# A Minibinder on the Phe31–Arg37 Corner of a Helix-Turn-Helix Domain

Target, a helix-turn-helix domain-containing protein from Gammaproteobacteria: MDSLNNIDFKKLTSQQKSIQMKVRLLALAHFKDGYSRTQIAKFLKVSRTNVNKWVQTFLQEGLEGLQEKPRTSRPAKHDNSTLG

Starting minibinder, 93 residues: SKYALANKALKILKKEGLSKKELKRFLKIVSDWYIIKMTKDPEEKKETLEYIKKSAKKFKSKKVLFAVKLLKNMSPEALQELKKNLSKYIKAQ

A model of the two together, with the target as the first chain:
């Protein structure tokens, strides 16, 4: 499983042709730098639900899990919305 | 090893007979601790800690609660390893 400290996001992002993959890698690069998921969503103009999904997927599956896939139709409700 | 705490937590969880729902609750807490260790935003840290406290209160087992306490002393790498191994265990159930 990939560690954030060992990932060169600048290099990996430049190697991607897919805009969707570049955005996912940029989200993780900001996460590595300590930005909140809310801040990252604002910076990249994507939903916080998607940012959380990409972070969770990376934690479980590493970079391999981030490969471009069909978009899920609905965000998960537990993405720190506090609806517990 | 650097994964000693993660292995200890996983061993505890496997012995406690938790449902898939309970294991997924624990898995969420592992992810929340990883976020706390990575974020520089005090508000995200505060909100995430509150979520952990609420989620942990739902566990009845003192041993599972002890496993939750181990998480705060784990490195980000150990938390990620635990998330991976716990996810595999859940799928095998």
């Amino acid at each position: 499983m990939d560690s954030l400290n060992n990932i060169d996001f600048k290099k990996l992002t430049s190697q991607q042709k897919s805009i969707q993959m570049k955005v996912r890698l940029l989200a993780l690069a900001h996460f590595k730098d300590g930005y909140s998921r809310t801040q990252i969503a604002k910076f990249l103009k994507v939903s916080r639900t998607n940012v959380n999904k990409w972070v969770q997927t990376f934690l479980q599956e590493g970079l391999e899990g981030l490969q471009e896939k069909p978009r899920t139709s609905r965000p998960a409700k537990h993405d720190n919305s506090t609806l517990g | 090893s650097k994964y000693a705490l993660a292995n200890k937590a996983l061993k505890i969880l496997k012995k406690e007979g938790l449902s898939k729902k309970e294991l997924k609750r624990f898995l969420k807490i592992v992810s929340d601790w990883y976020i706390i260790k990575m974020t520089k935003d005090p508000e995200e840290k505060k909100e995430t800690l509150e979520y952990i406290k609420k989620s942990a209160k739902k566990f009845k087992s003192k041993k599972v609660l002890f496993a939750v306490k181990l998480l705060k002393n784990m490195s980000p790498e150990a938390l990620q390893e635990l998330k991976k191994n716990l996810s595999k265990y859940i799928k095998a159930q």

Helix-turn-helix domains are best known for binding DNA. The site here combines the target's first residues, around Met1 to Asn5, with a helix ending near Phe31, the loop Gly34–Tyr35–Ser36, Arg37 just beyond it, and the helical stretch around Gln56, Leu59 and Gln60.

The starting binder reached this surface with three helices and a loop. On helix 2, Tyr34 and Ile35 packed on Phe31, and Ser31 hydrogen-bonded to Gln56. In the loop, Lys40 and Asp41 met Gly34 and Ser36. On helix 3, Glu44 paired with Arg37, while helix 5 lay over the target's N-terminus and Leu59. Every structure and every binding effect described below was calculated; none was measured in a laboratory.

## Helix 3 beside the target's C-terminal tail

Trial 1 was Y51L, on helix 3. When this replacement was introduced into the starting design, predicted binding to the target improved. Tyr51 had packed on the target's Asn80 and Ser81, whereas Leu51 kept no steady contact. The lost contacts do not explain the gain; perhaps the aromatic ring had been poorly suited to that polar stretch. Leu51 was carried into the working design.

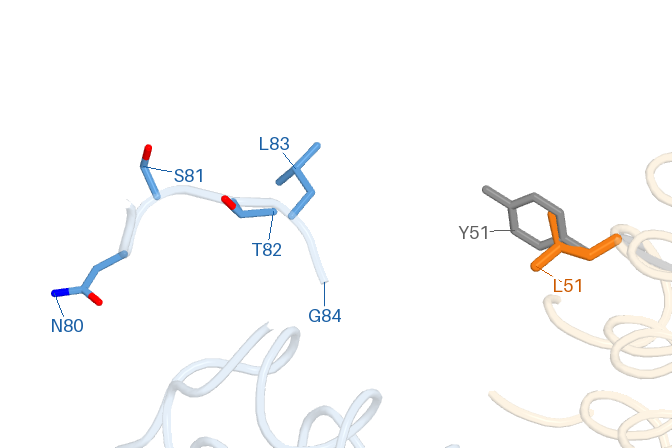
Close-up of Y51L, with the old side chain gray, the new one orange, and target residues Asn80, Ser81, Thr82, Leu83 and Gly84 blue. These views use one predicted model apiece and draw its polar contacts as dashes; the text goes by what most predictions agree on, which may be fewer bonds.

## The loop at Gly34 and its acidic neighbors

Trial 2 combined D41E in the loop, E44D on helix 3 and E77Y on helix 5. In our computational screen, the trio was predicted to weaken binding severely. Asp41 had packed on Ser36, Glu44 had formed a salt bridge with Arg37 and a hydrogen bond to its backbone, and Glu77 had hydrogen-bonded to Ser3 and Asn5. The variant's placement was too uncertain to show what replaced these contacts, and the blame cannot be divided among the three. The working design was kept.

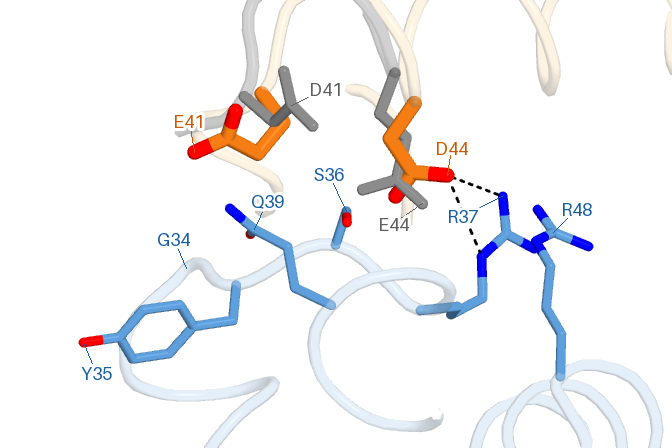
Close-up of E44D and D41E, with target residues Gly34, Tyr35, Ser36, Arg37, Gln39 and Arg48.

Trial 3 was K40S, in the loop after helix 2. Bearing this replacement, the binder was predicted to bind the target much less strongly. Lys40's side chain had hydrogen-bonded to the backbone of Asp33 and packed on Gly34, while its own backbone bonded to that of Gly34. Serine is probably too short to replace the lysine side chain, though the variant had no reliable pose to confirm it. Lys40 stayed.

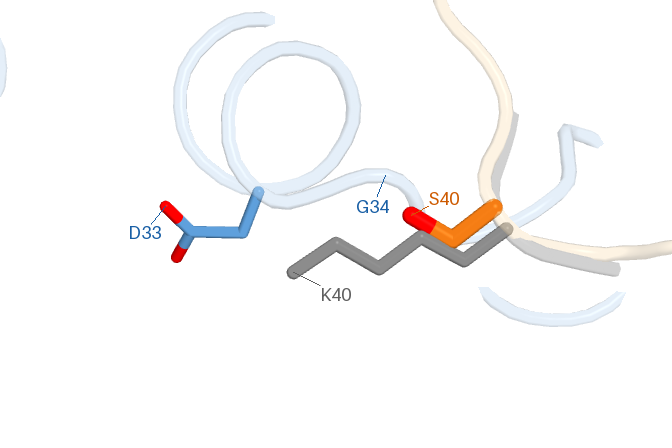
Close-up of K40S, with target residues Asp33 and Gly34.

Trial 4 joined Y3I near the binder's N-terminus, Y34V on helix 2 and E77H on helix 5. The predicted outcome was a large loss of binding to the target. Residue 3 touched nothing steadily before or after. Tyr34 had packed on Leu4, Phe31 and Leu59, but Val34 reached only Leu59; His77 exchanged the hydrogen bonds to Ser3 and Asn5 for packing on Asp2. Gln80 also lost its hydrogen bond to the backbone of Asp2. The smaller side chain at 34 may have contributed, but the trial does not isolate it. None of the three was retained.

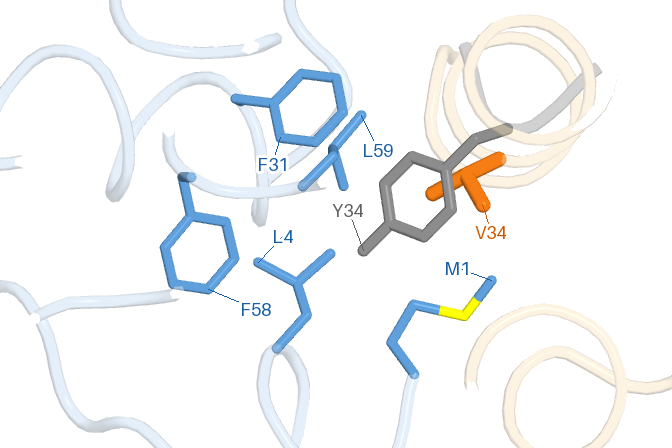
Close-up of Y34V, with target residues Met1, Leu4, Phe31, Phe58 and Leu59.

Trial 5 brought together K40Y in the loop, E44Q on helix 3 and E81L on helix 5. When all three were introduced into the working design, predicted binding was greatly weakened. The contacts at stake were those of Lys40 with Asp33 and Gly34, those of Glu44 with Ser36 and Arg37, and the packing of Glu81 on Met1. Two charged side chains facing the loop and Arg37 were lost at once, a plausible cause, but no dependable pose separated their effects. The working design did not change.

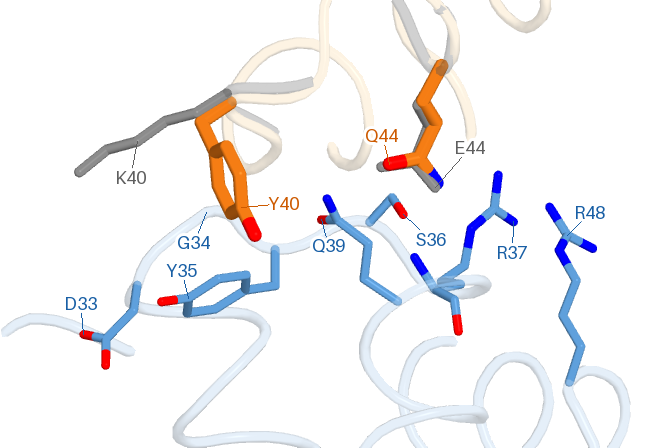
Close-up of K40Y and E44Q, the variant laid onto the earlier design's pose, with target residues Asp33, Gly34, Tyr35, Ser36, Arg37, Gln39 and Arg48.

## Helix 5 over the N-terminus, helix 2 over Phe31 and Gln56

Trial 6 was Q80I, on helix 5. In our computational screen, it was predicted to weaken binding plainly, though not drastically. Gln80 had packed on Met1 and Leu59 and hydrogen-bonded to the backbone of Asp2. Ile80 made only light contact with Met1, Asp2, Ser3 and Leu59, and its hydrocarbon side chain cannot hydrogen-bond, which probably accounts for some of the loss. A new hydrogen bond from Thr39 to the backbone of Gly34 did not compensate. Gln80 remained.

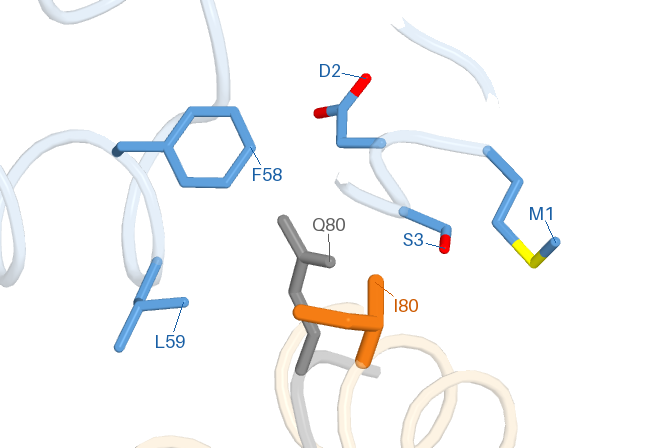
Close-up of Q80I, with target residues Met1, Asp2, Ser3, Phe58 and Leu59.

Trial 7 was S31L, on helix 2. With leucine here, the binder was predicted to bind the target far less strongly. Ser31 had hydrogen-bonded to Gln56. Leucine is larger and cannot make that bond, so it likely left Gln56 unsatisfied, although the variant's own contacts could not be read with confidence. The serine was kept.

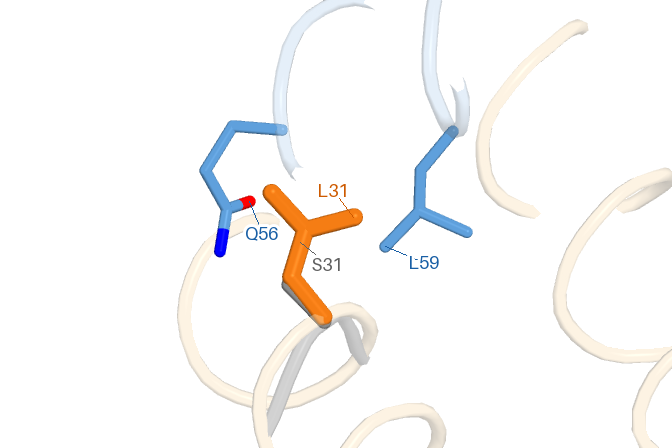
Close-up of S31L, the variant laid onto the earlier design's pose, with target residues Gln56 and Leu59.

Trial 8 was I35S, also on helix 2. The predicted outcome was a large loss of binding. Ile35 had packed on Phe31 and on Arg37. Serine is small and polar, a poor substitute beside an aromatic ring, and no trustworthy pose emerged for it. The working design kept its isoleucine.

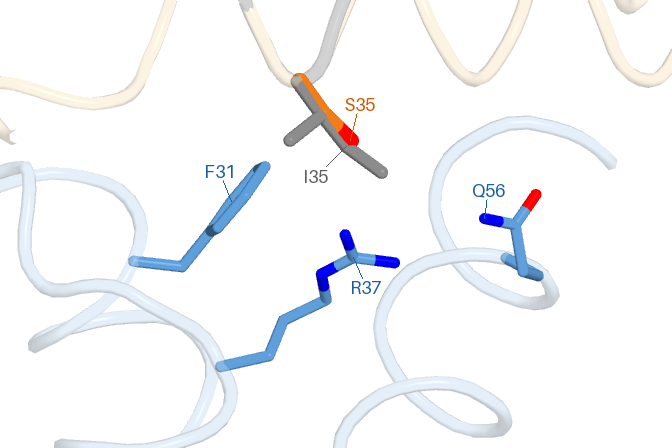
Close-up of I35S, the variant laid onto the earlier design's pose, with target residues Phe31, Arg37 and Gln56.

## Thr39 in the loop, and the outer face of helix 5

Trial 9 was T39V, in the loop beside Lys40. When this replacement was introduced into the working design, predicted binding fell sharply. Thr39 had made only glancing contact with Gly34, Tyr35 and Ser36; Val39 packed on Phe31 and Ser36, while the neighboring Asp41 lost its packing on Ser36. Valine has nearly threonine's size but no hydroxyl, so polarity may matter here, yet the contacts do not fully explain so large a drop. Thr39 was restored.

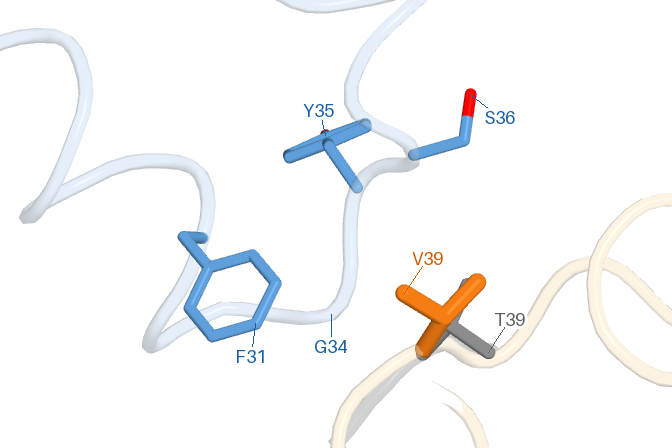
Close-up of T39V, with target residues Phe31, Gly34, Tyr35 and Ser36.

Trial 10 was E81Q, on helix 5. In our computational screen, it was predicted to leave binding essentially unchanged. Glu81 had packed on Met1, and Gln81 had no steady contact with the target. That packing was apparently worth little. With no advantage to carry forward, the glutamine was dropped.

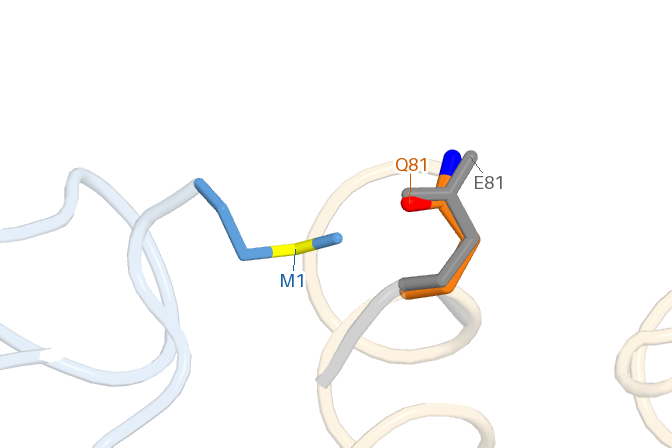
Close-up of E81Q, with target residue Met1.

Trial 11 was K83M, on the same helix. Bearing methionine, the binder was predicted to bind the target more strongly. Lys83 had packed on Leu59 and Gln60; Met83 packed on Leu59 alone, as Leu27 on helix 2 gained packing on Gln60 and Gln80 lost its packing on Met1. An uncharged, flexible side chain probably suits the greasy Leu59 better than lysine does. Met83 joined Leu51 in the working design.

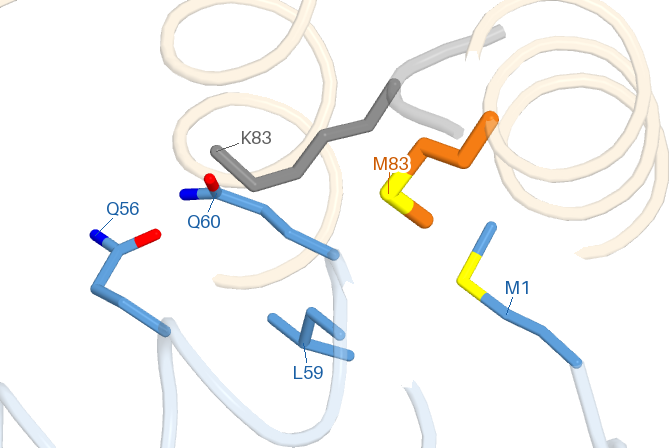
Close-up of K83M, with target residues Met1, Gln56, Leu59 and Gln60.

## Lys40, Ile35 and Glu44 around Arg37

Trial 12 was K40E, in the loop. The predicted outcome was a large loss of binding to the target. Glu40 kept the backbone-to-backbone hydrogen bond with Gly34 but lost the side chain's bond to the backbone of Asp33 and its packing on Gly34. Gln80, on helix 5, also lost its bond to the backbone of Asp2. A negative charge near Asp33 is probably unwelcome. Lysine was kept.

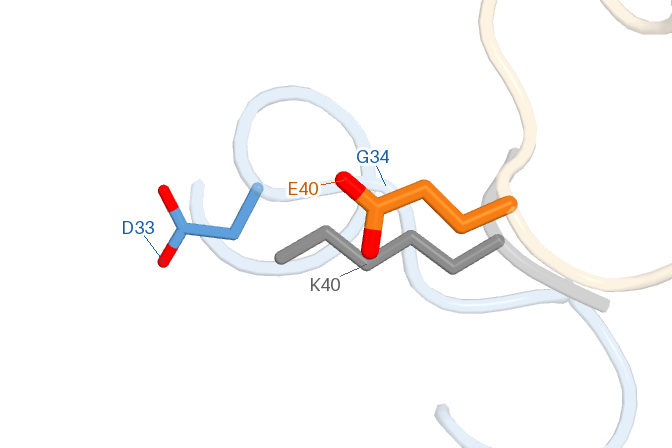
Close-up of K40E, with target residues Asp33 and Gly34.

Trial 13 was K40P, at the same position. When proline was introduced into the working design, predicted binding was again much weaker. Pro40 packed on Ser36 but lost every contact Lys40 had made with Asp33 and Gly34. Asp41 let go of Ser36, and Gln80 lost its bond to Asp2. New contacts from Ile35 to Gln56 and from Glu44 to Thr38 did not make up for this. Proline has neither lysine's charge nor a backbone hydrogen to donate, which fits the loss. It was not adopted.

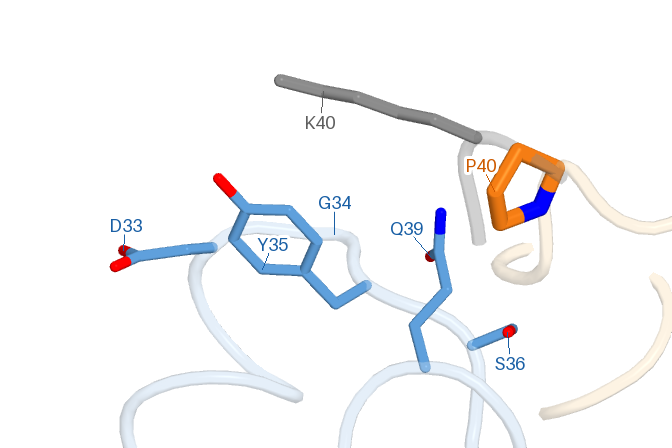
Close-up of K40P, with target residues Asp33, Gly34, Tyr35, Ser36 and Gln39.

Trial 14 was I35T, on helix 2. In our computational screen, it was predicted to weaken binding severely. In the working design Ile35 packed on Phe31, Arg37, Val55 and Leu59; Thr35 held only Phe31, and Asp41 lost its hydrogen bond to Ser36. Threonine is smaller and more polar than isoleucine, so it probably fills this largely nonpolar pocket less well. Ile35 stayed.

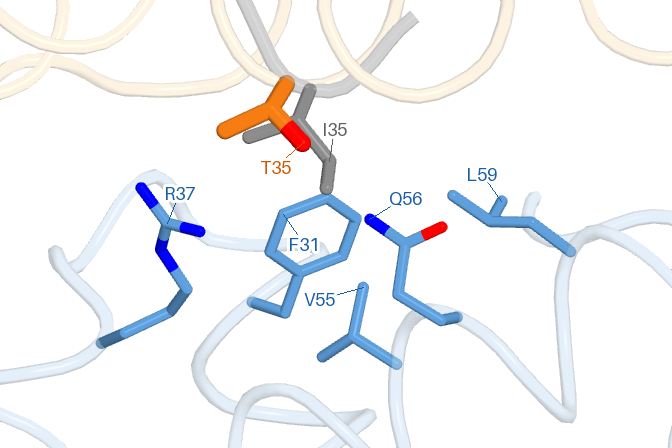
Close-up of I35T, with target residues Phe31, Arg37, Val55, Gln56 and Leu59.

Trial 15 was E44I, on helix 3. With isoleucine here, the binder was predicted to bind the target much less strongly. Glu44 had packed on Ser36, formed a salt bridge with Arg37 and hydrogen-bonded to that residue's backbone. Isoleucine can offer neither charge nor hydrogen bond, which probably left Arg37 without its partner, though the pose was too uncertain to inspect. The glutamate was retained.

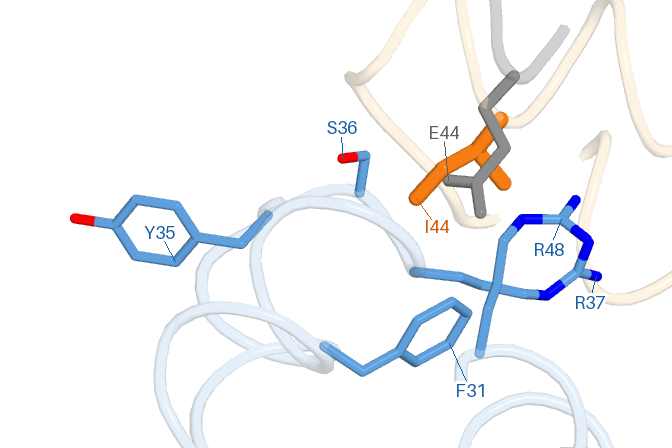
Close-up of E44I, with target residues Phe31, Tyr35, Ser36, Arg37 and Arg48.

Trial 16 was E44Q, at the same position. The predicted outcome was another large loss of binding. Glutamine is close to glutamate in size and still polar, but it is uncharged and cannot form the salt bridge with Arg37. That points to the negative charge as important, again without a reliable pose to show the new contacts. Glu44 stayed in place.

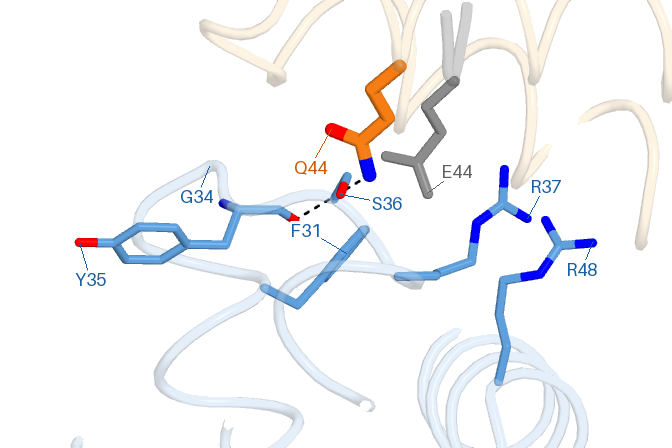
Close-up of E44Q, with target residues Phe31, Gly34, Tyr35, Ser36, Arg37 and Arg48.

## Helices 2 and 3 at the target's C-terminus

Trial 17 combined D32N on helix 2, L51Y on helix 3 and K62P on helix 4. When the three were introduced into the working design, predicted binding to the target improved. Asn32 kept the hydrogen bond to Gln56 that Asp32 had made and added packing on Gly84. Tyr51, back in place of leucine, packed on Leu83 and Gly84 rather than on Asn80 and Ser81 as it had at the start. Residue 62 had no steady contact before or after. The new packing on the tail may have helped, but the gain belongs to the set, and all three were carried forward.

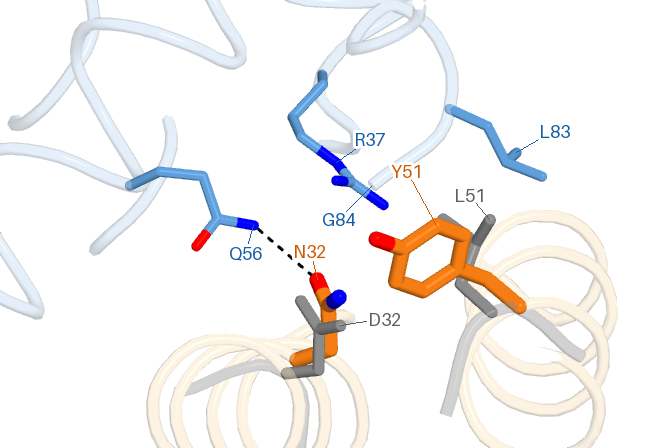
Close-up of D32N and L51Y, with target residues Arg37, Gln56, Leu83 and Gly84.

This last design was the overall best, predicted to bind far more strongly than the start. It differs from the start by D32N, K62P and K83M.

Final design: SKYALANKALKILKKEGLSKKELKRFLKIVSNWYIIKMTKDPEEKKETLEYIKKSAKKFKSPKVLFAVKLLKNMSPEALQELMKNLSKYIKAQ

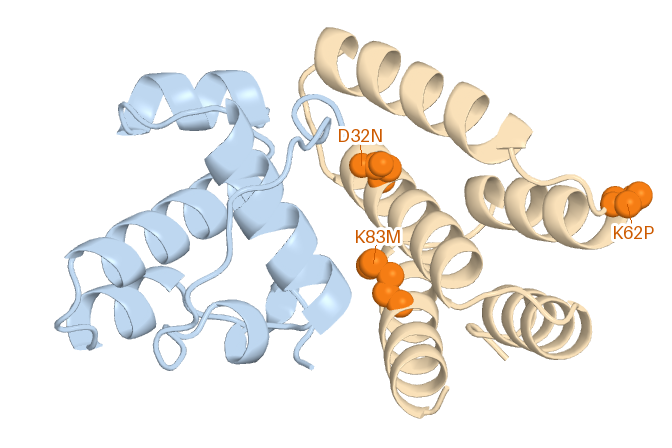
The whole final complex, target pale blue and binder pale orange, with the side chains that differ from the start as orange spheres.

## What this target wants from a binder

The predictions favor a lysine at binder position 40, set against Asp33 and Gly34: serine, glutamate and proline each cost a great deal alone. They favor a glutamate at 44 to pair with Arg37, since neither glutamine nor isoleucine sufficed; aspartate was tried only in company. Position 35 wants a nonpolar side chain against Phe31, Val55 and Leu59, and serine and threonine both fell well short.

Serine at 31, threonine at 39 and glutamine at 80 also look worth keeping, each on the evidence of one hydrophobic replacement. Methionine at 83 suits Leu59 better than lysine, while position 81 tolerates glutamate or glutamine.

Other positions remain open. Tyr34 packs well on Leu4, Phe31 and Leu59, but its loss was tested only alongside other changes. At 51, leucine beat tyrosine early on, yet tyrosine returned as part of a better set, so its value may depend on its surroundings. The shares of Asn32 and Pro62 are likewise unresolved. Above all, the predictions advise against giving up the charges facing Gly34 and Arg37, or placing small polar groups against Phe31.